Researcher: This site asks a binder to cover a greasy helical surface while also suiting the charged and polar groups around it. The target is an actinomycete protein with a phosphatidic acid phosphatase type 2/haloperoxidase domain.

Target sequence: MPSSSQALLRDVADRWSAWKAGPEWEADALVAIQSATHDVAGVLPTARVMSHVGEHALGWLGLSAAGALFDKHRRRQWCGLGTAALVAHAASVVLKRVVRRPRPHDERIVVGVSTPSNHSFPSSHATSTTATMAALAVLTGSSVPYVGAGAMMLSRMILGVHYPTDVTCGALVGVAAAKAVMPYFEG

Starting binder, a 67-residue minibinder: DSEEEMEEMLEDLIKQIVKVFKKPMKINEDSDPDDVIKLAKEMIKLYKKAKKYEKEFEELEEEEEEQ

This is the structural model for those sequences.
């Protein structure tokens, strides 16, 4: 008979394995999202454009550079935004290596873009975009940029490449990265 | 072996992020625009390296499973 500590460790391992496999409720959520959105004109093309821009080299670092070039008064904060995006992306790569969660594999889910690896957790697009939008919220003094973070999170699920927990945890990592980085650039 | 290679790539990525972190902090209102552009290019290059390592981690994991 296992001890109570051994029973607890086994339960945690079982829950971890079930989560990594993609629990039914997450697959069902993606199916529901796709059935609500795939027939709406412009949604899939828009999600694909967002995926391309969020491929990192053209999106958030480009925004950082443009802001730093054309908004001299806030140049340091624009550089901070790019730094936060880079740190957030690097954190997502580290987490992908450690967690190694497979991407959605349900027959009902349509995959709308290719990806560089099968590592689903966390969503790098959600992570770097949320870091960027959180930094932009600091820069503008407004929470409106978080709408863009939400839109990116949704686009990854519309495209069938990430589970809800991949994008939500990615967003949390992104906020953490921005909060860690931006104070060094506000002076 | 594959595990060592993956750890070396991770350490390299972390070291390069740390090394680059302070460069944007030196930019100010008086900086030459060419320095801003050069920094942006360096950051994009590092971003692409991180993406490349993500792909290579999967390849090395597949080799490890075949052993």
């Amino acid at each position: 008979m296992p001890s109570s500590s051994q029973a607890l460790l086994r339960d945690v391992a079982d829950r971890w394995s079930a989560w990594k496999a993609g629990p039914e409720w997450e697959a069902d959520a993606l199916v529901a999202i796709q059935s609500a959105t795939h027939d709406v004109a412009g949604v899939l093309p828009t999600a694909r454009v967002m995926s391309h821009v969020g491929e990192h080299a053209l999106g958030w670092l480009g925004l950082s550079a443009a802001g730093a070039l054309f908004d001299k008064h806030r140049r340091r904060q624009w550089c901070g935004l790019g730094t936060a995006a880079l740190v957030a992306h690097a954190a997502s790569v580290v987490l992908k290596r450690v967690v190694r969660r497979p991407r959605p594999h349900d027959e009902r889910i349509v995959v709308g873009v290719s990806t560089p690896s099968n590592h689903s957790f966390p969503s790098s697009h959600a992570t770097s975009t949320t870091a960027t939008m959180a930094a932009l919220a600091v820069l503008t003094g407004s929470s409106v940029p978080y709408v863009g973070a939400g839109a990116m999170m949704l686009s990854r699920m519309i495209l069938g490449v990430h589970y809800p927990t991949d994008v939500t945890c990615g967003a949390l990592v992104g906020v953490a990265a921005a909060k860690a980085v931006m104070p060094y650039f506000e002076g | 072996d594959s595990e060592e290679e993956m750890e070396e790539m991770l350490e390299d990525l972390i070291k390069q992020i740390v090394k680059v972190f302070k460069k944007p902090m030196k930019i100010n209102e008086d900086s030459d625009p060419d320095d801003v552009i050069k920094l942006a290019k360096e950051m994009i290059k590092l971003y692409k390296k991180a993406k490349k390592y993500e792909k290579e981690f999967e390849e090395l994991e597949e080799e490890e499973e075949e052993q």

Modeller: Every structure and binding effect here is computed rather than measured. Two binder helices lie against the target's hydrophobic face, the loop between them meets target R75 and R76, and the acidic end of helix 2 faces target K96 and R100. Swaps always name binder residues, and each trial builds on the incumbent, the best design so far.

Researcher: Determine whether binding rises after A50V/K55R.

Modeller: No, predicted binding stays flat. In helix 2, valine rests against target A90 and V93, where alanine only grazed the surface, and R55 finds no lasting partner. Binder E54 loses its bonds to target K96 and S117, which may offset the added packing. The starting design remains the incumbent.

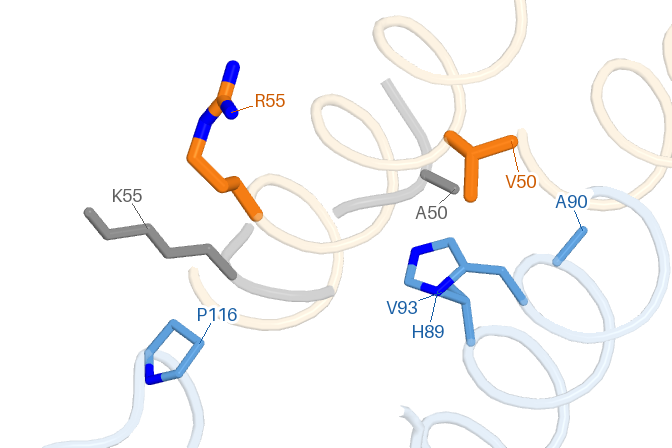
A50V/K55R near target H89, A90, V93 and P116, with old side chains gray, new ones orange and target residues blue. Here and below, any dashes link polar atoms that lie close in one sampled model; the description keeps to bonds found in a majority of the models.

Researcher: Identify the impact of P33D/K51D on binding strength.

Modeller: Predicted strength increases greatly, and both swaps are kept. Early in helix 2, proline only brushed target L69, whereas aspartate lies against it and forms salt bridges with target K72 and R75. Farther along, D51 trades lysine's salt bridge with target E55 for a hydrogen bond to target H89. Both carboxylates seem well matched, though their shares of the gain cannot be separated.

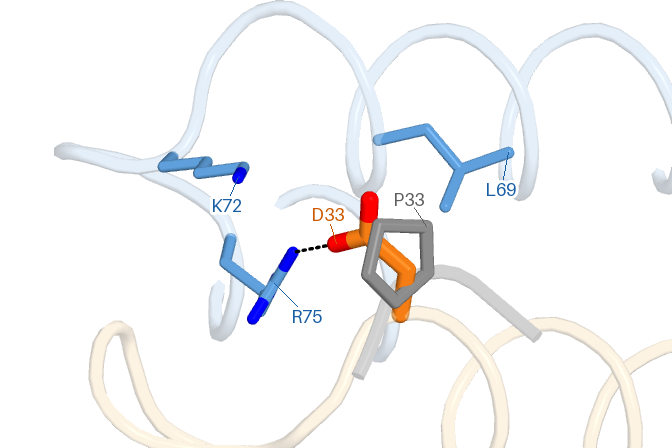
P33D beside target L69, K72 and R75.

Researcher: Could you help me understand how E3F/E7K/D33L/A50F affects recognition of the target?

Modeller: Recognition suffers badly in the prediction, so the incumbent stays. L33 still touches target L69 but cannot pair with K72 or R75, and F3 gives up the salt bridge to target R97. Position 7 has no stable contact either way. F50 adds packing on target L86, H89 and A90, which may not repay the lost charge pairs.

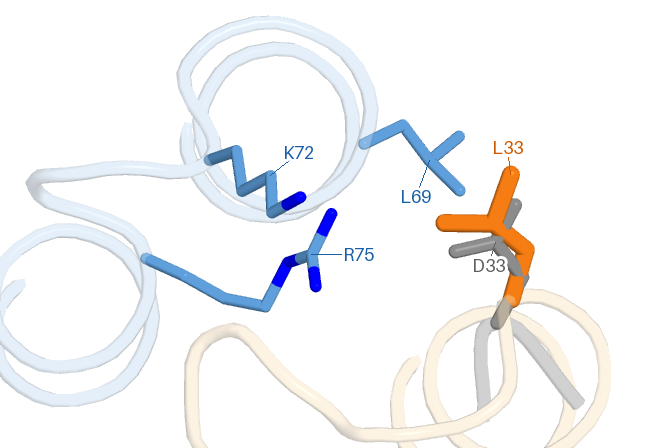
D33L beside target L69, K72 and R75.

Researcher: Suppose I17L/F21M/N28D/Y47S were introduced. What would happen to binding?

Modeller: It is predicted to improve, and all four carry forward. In helix 1, L17 extends its contact from target A90 to L86 and V87, while M21 shifts to target V87. Loop residue 28 keeps its backbone bond to target R75. Serine gives up tyrosine's broad packing but hydrogen-bonds to the backbone of target H56, which binder K48 and D51 now also reach. Removing the ring may let helix 2 settle there.

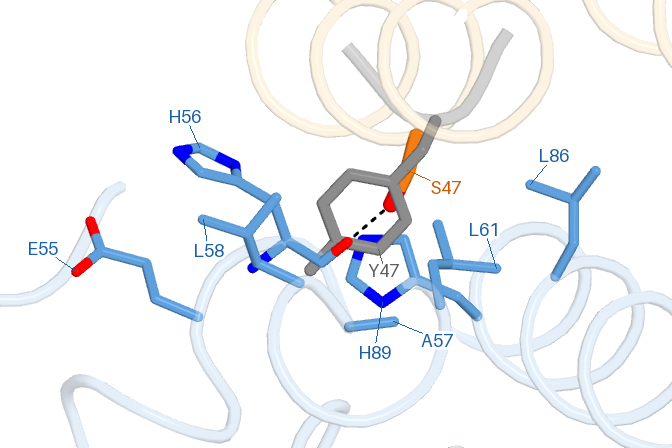
Y47S among target H56, A57, L61, L86 and H89.

Researcher: Does the E3Q/M6F/E54K/E58P variant lose affinity?

Modeller: Yes, predicted affinity falls sharply and the swaps are dropped. No reliable binding arrangement emerges, so the new contacts are unknown. Previously, binder E3 and M6 met target R97, E54 bonded to target K96 and S117, and E58 to the backbone of target N118. Lysine could repel K96, and proline could disrupt helix 2.

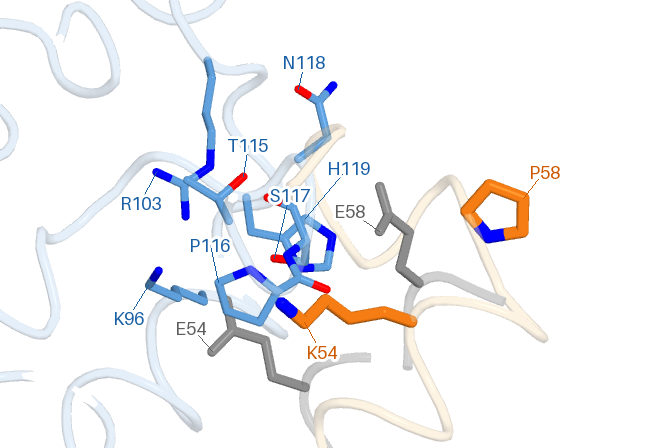
E54K/E58P, laid onto the earlier design's pose, near target K96, S117, N118 and H119.

Researcher: Determine whether binding rises after K48I.

Modeller: No, computed binding is level, and the incumbent stands. Both side chains lean on target H56 from helix 2, which suggests that this contact does not need a charge.

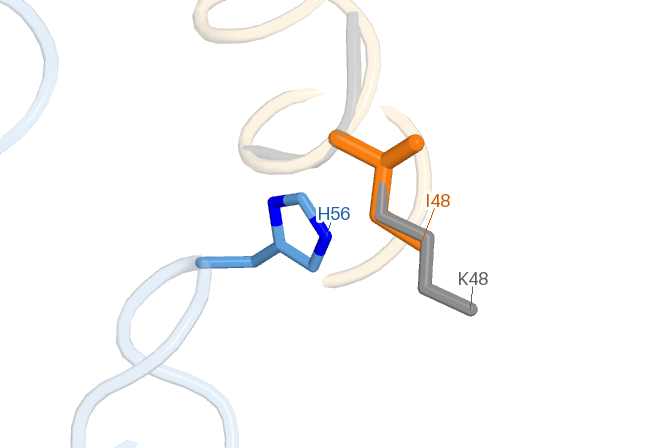
K48I beside target H56.

Researcher: What is the impact of P24A on binding strength?

Modeller: Modelled strength increases, and the swap is kept. Alanine touches target F185 just as proline did, but binder M21 moves from target V87 to T83 and Y184. Alanine suits a helix better than proline, so it may let the end of helix 1 seat more comfortably.

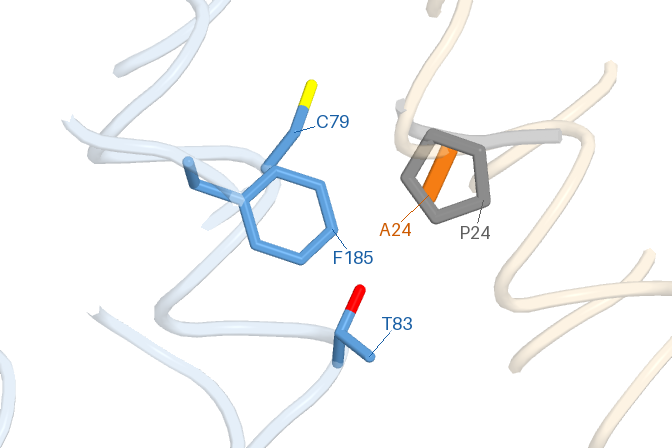
P24A near target C79, T83 and F185.

Researcher: Help me understand the effect of L10F/V20A/D33N/E58R on recognition.

Modeller: Predicted recognition suffers, and none is adopted. F10 keeps leucine's contact with target V94, while A20 loses a faint touch on target L86. N33 offers one hydrogen bond to target R75 in place of two salt bridges, and R58 loses the bond to the backbone of target N118. Removing two acids near basic patches is a plausible cause.

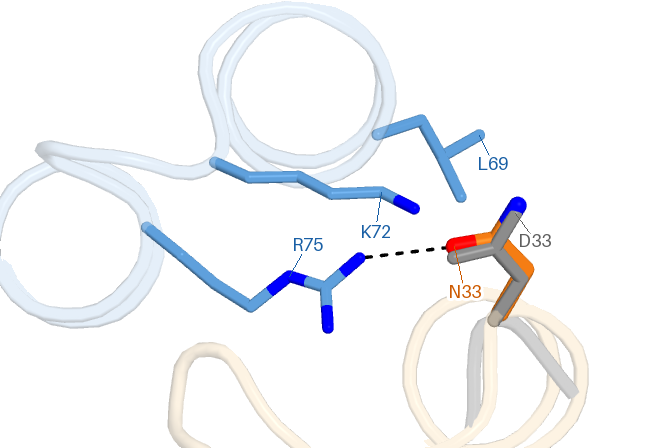
D33N beside target L69, K72 and R75.

Researcher: Suppose we introduce L10I/V20I/M43R/D51N. What happens to binding?

Modeller: Little change is expected, so the incumbent holds. I10 still covers target V94, and I20 packs more fully on target L86. R43 retains methionine's contacts and adds hydrogen bonds to target S64, T83 and the C79 backbone. N51 keeps the bond to target H56 but loses that to H89. This loss, or the cost of burying arginine's charge, may cancel the gains.

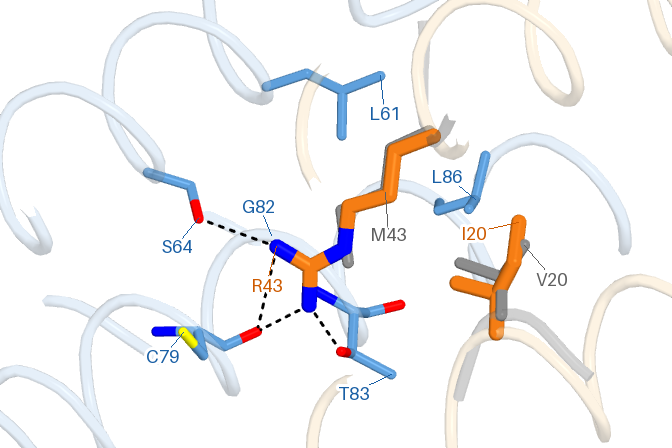
M43R and V20I among target L61, S64, C79, G82, T83 and L86.

Researcher: Does the E54A/E58D variant lose affinity?

Modeller: No, predicted affinity is preserved, with no gain to displace the incumbent. A54 gives up the bonds to target K96 and S117 and rests on target V93. D58 keeps the backbone bond to target N118 and adds hydrogen bonds to S117 and H119, perhaps compensating. The K96 salt bridge looks dispensable in this combination.

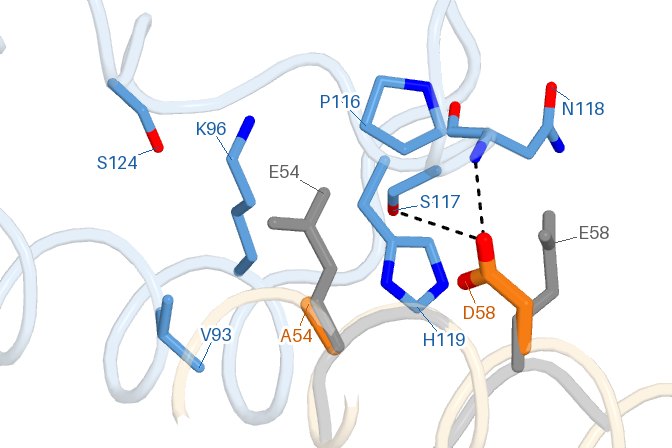
E54A/E58D near target V93, K96, S117, N118 and H119.

Researcher: Does binding rise after K52R/E58D?

Modeller: No, it stays flat in the prediction, and neither is kept. Position 52 does not engage the target with either side chain. The shorter acid at 58 still reaches the backbone of target N118 and also touches H119, so either length appears to suit this loop.

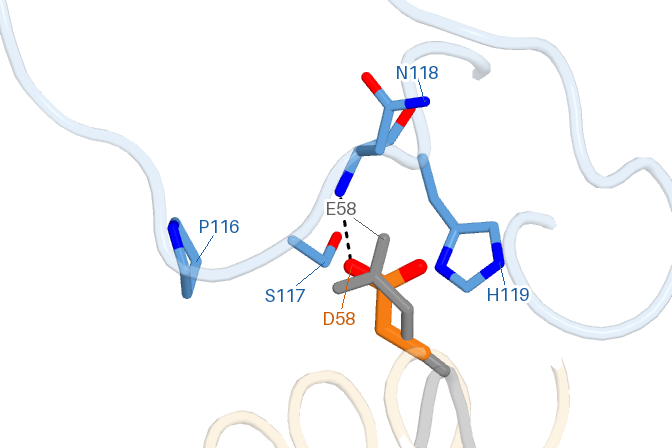
E58D beside target P116, S117, N118 and H119.

Researcher: Identify the impact of E29K/S47Q/E58R/E61R on binding strength.

Modeller: Computed strength decreases, leaving the incumbent in place. Loop position 29 only skims the target either way. Q47 keeps the bond to the backbone of target H56 and adds contact with L58 and L61. However, R58 loses the bond to target N118, and R61 puts a positive charge beside target R100, where glutamate made a salt bridge. Repulsion probably contributes.

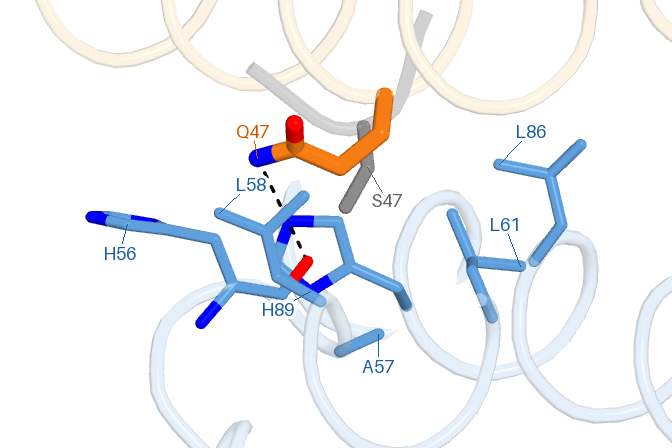
S47Q among target H56, A57, L58, L61, L86 and H89.

Researcher: I wonder how K48R affects recognition.

Modeller: Modelled recognition is essentially the same, so K48 stays. Arginine lies against target H56 as lysine and isoleucine do, suggesting a tolerant position.

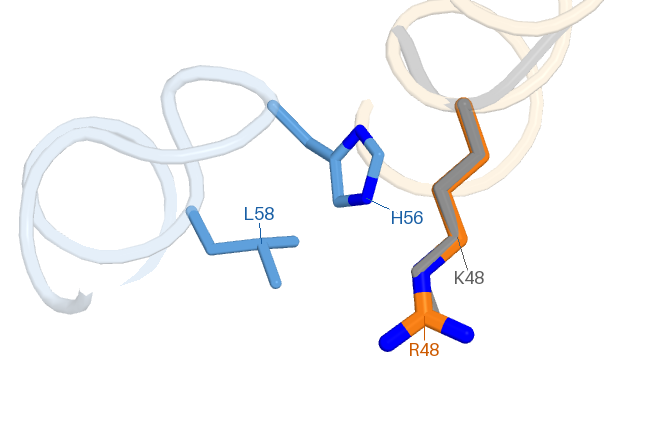
K48R near target H56 and L58.

Researcher: Suppose A24R/I27T/D33E/D51E were introduced. What would binding do?

Modeller: It is predicted to weaken greatly, and the set is discarded. R24 still touches target F185, but T27 loses isoleucine's hold on target R75, R76 and C79. E33 forms neither of aspartate's salt bridges. E51 keeps target H56, loses H89 and approaches the like charge of target E55. No single cause is isolated, but length seems to matter as well as charge for these acids.

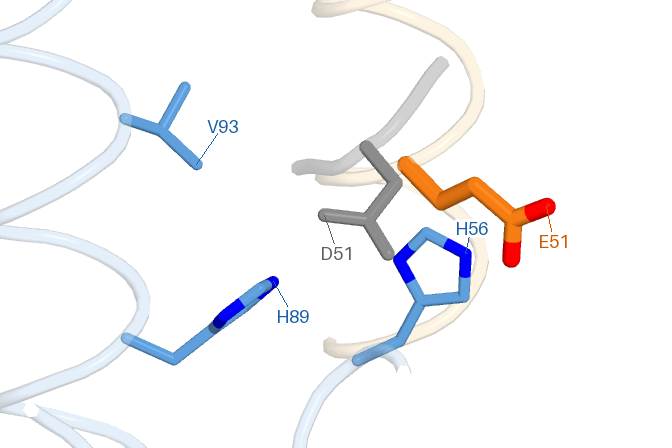
D51E near target H56, H89 and V93.

Researcher: Does the E3Q variant lose affinity?

Modeller: No, computed affinity is preserved, and the incumbent is unchanged. The salt bridge from the start of helix 1 to target R97 disappears, so it seems to contribute little. The large losses in the earlier trials that altered E3 therefore probably came from the accompanying swaps.

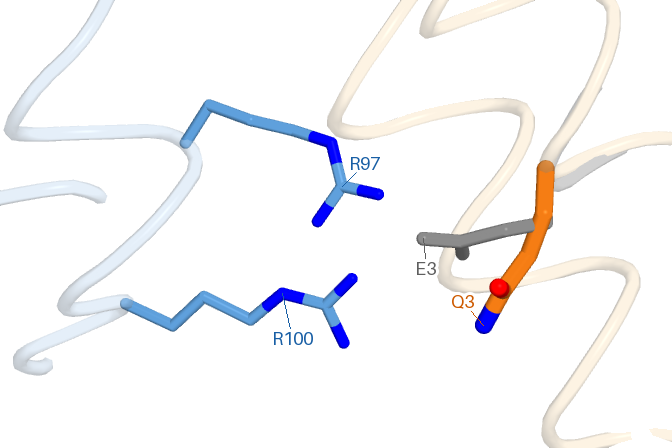
E3Q near target R97 and R100.

Researcher: Determine whether binding rises after S47Y/D51K/F57M/E58D.

Modeller: No, predicted binding falls, and the incumbent stays. Y47 touches target A57 and H89 and bonds to the E55 backbone, while K51 pairs with target E55, but both let go of target H56. M57 spreads from target R97 to K96 and H119, and D58 adds hydrogen bonds to target S117 and H119. Since E58D was tolerated before, losing the H56 network is a likely cause, though F57M may contribute.

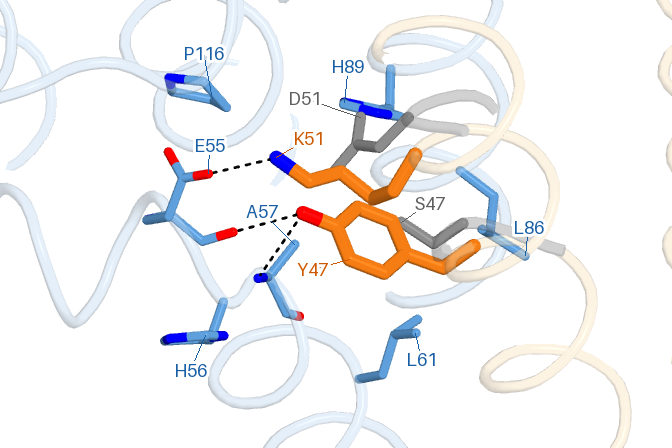
S47Y/D51K among target E55, H56, A57 and H89.

Researcher: Which design is best overall?

Modeller: The one carrying I17L/F21M/P24A/N28D/P33D/Y47S/K51D. It is predicted to bind far better than the start, with a confidently modelled interface.

Final sequence: DSEEEMEEMLEDLIKQLVKVMKKAMKIDEDSDDDDVIKLAKEMIKLSKKADKYEKEFEELEEEEEEQ

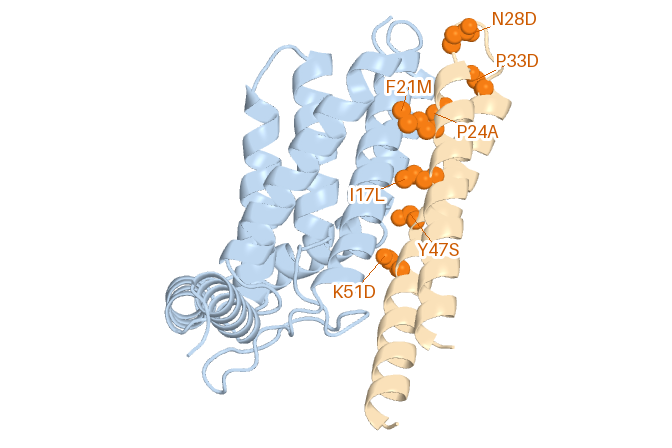
The final complex, with the target pale blue, the binder pale orange and side chains that differ from the start as orange spheres.

Researcher: What does this target want from a binder?

Modeller: The predictions favor a hydrophobic middle with precisely placed polar groups around it. Binder L10, L17, M21, M25, M43, I44 and L46 cover the greasy face, while I27 and the loop backbone hold target R75 and R76. At 24, alanine does better than proline, the only gain traced to a single swap.

The best design puts aspartate at 33 against target K72 and R75, aspartate at 51 against target H56 and H89, and a small serine at 47 beside H56. Farther along, the predictions favor either acid at 58 for the target loop around N118, and glutamate at 61 for target R100. Positions 3, 48 and 52 look forgiving.

They disfavor combinations that neutralize or lengthen D33, replace I27 with threonine, restore tyrosine and lysine at 47 and 51, or put positive charge or proline into the acidic end of helix 2. Extra contacts alone do not reliably improve predicted binding.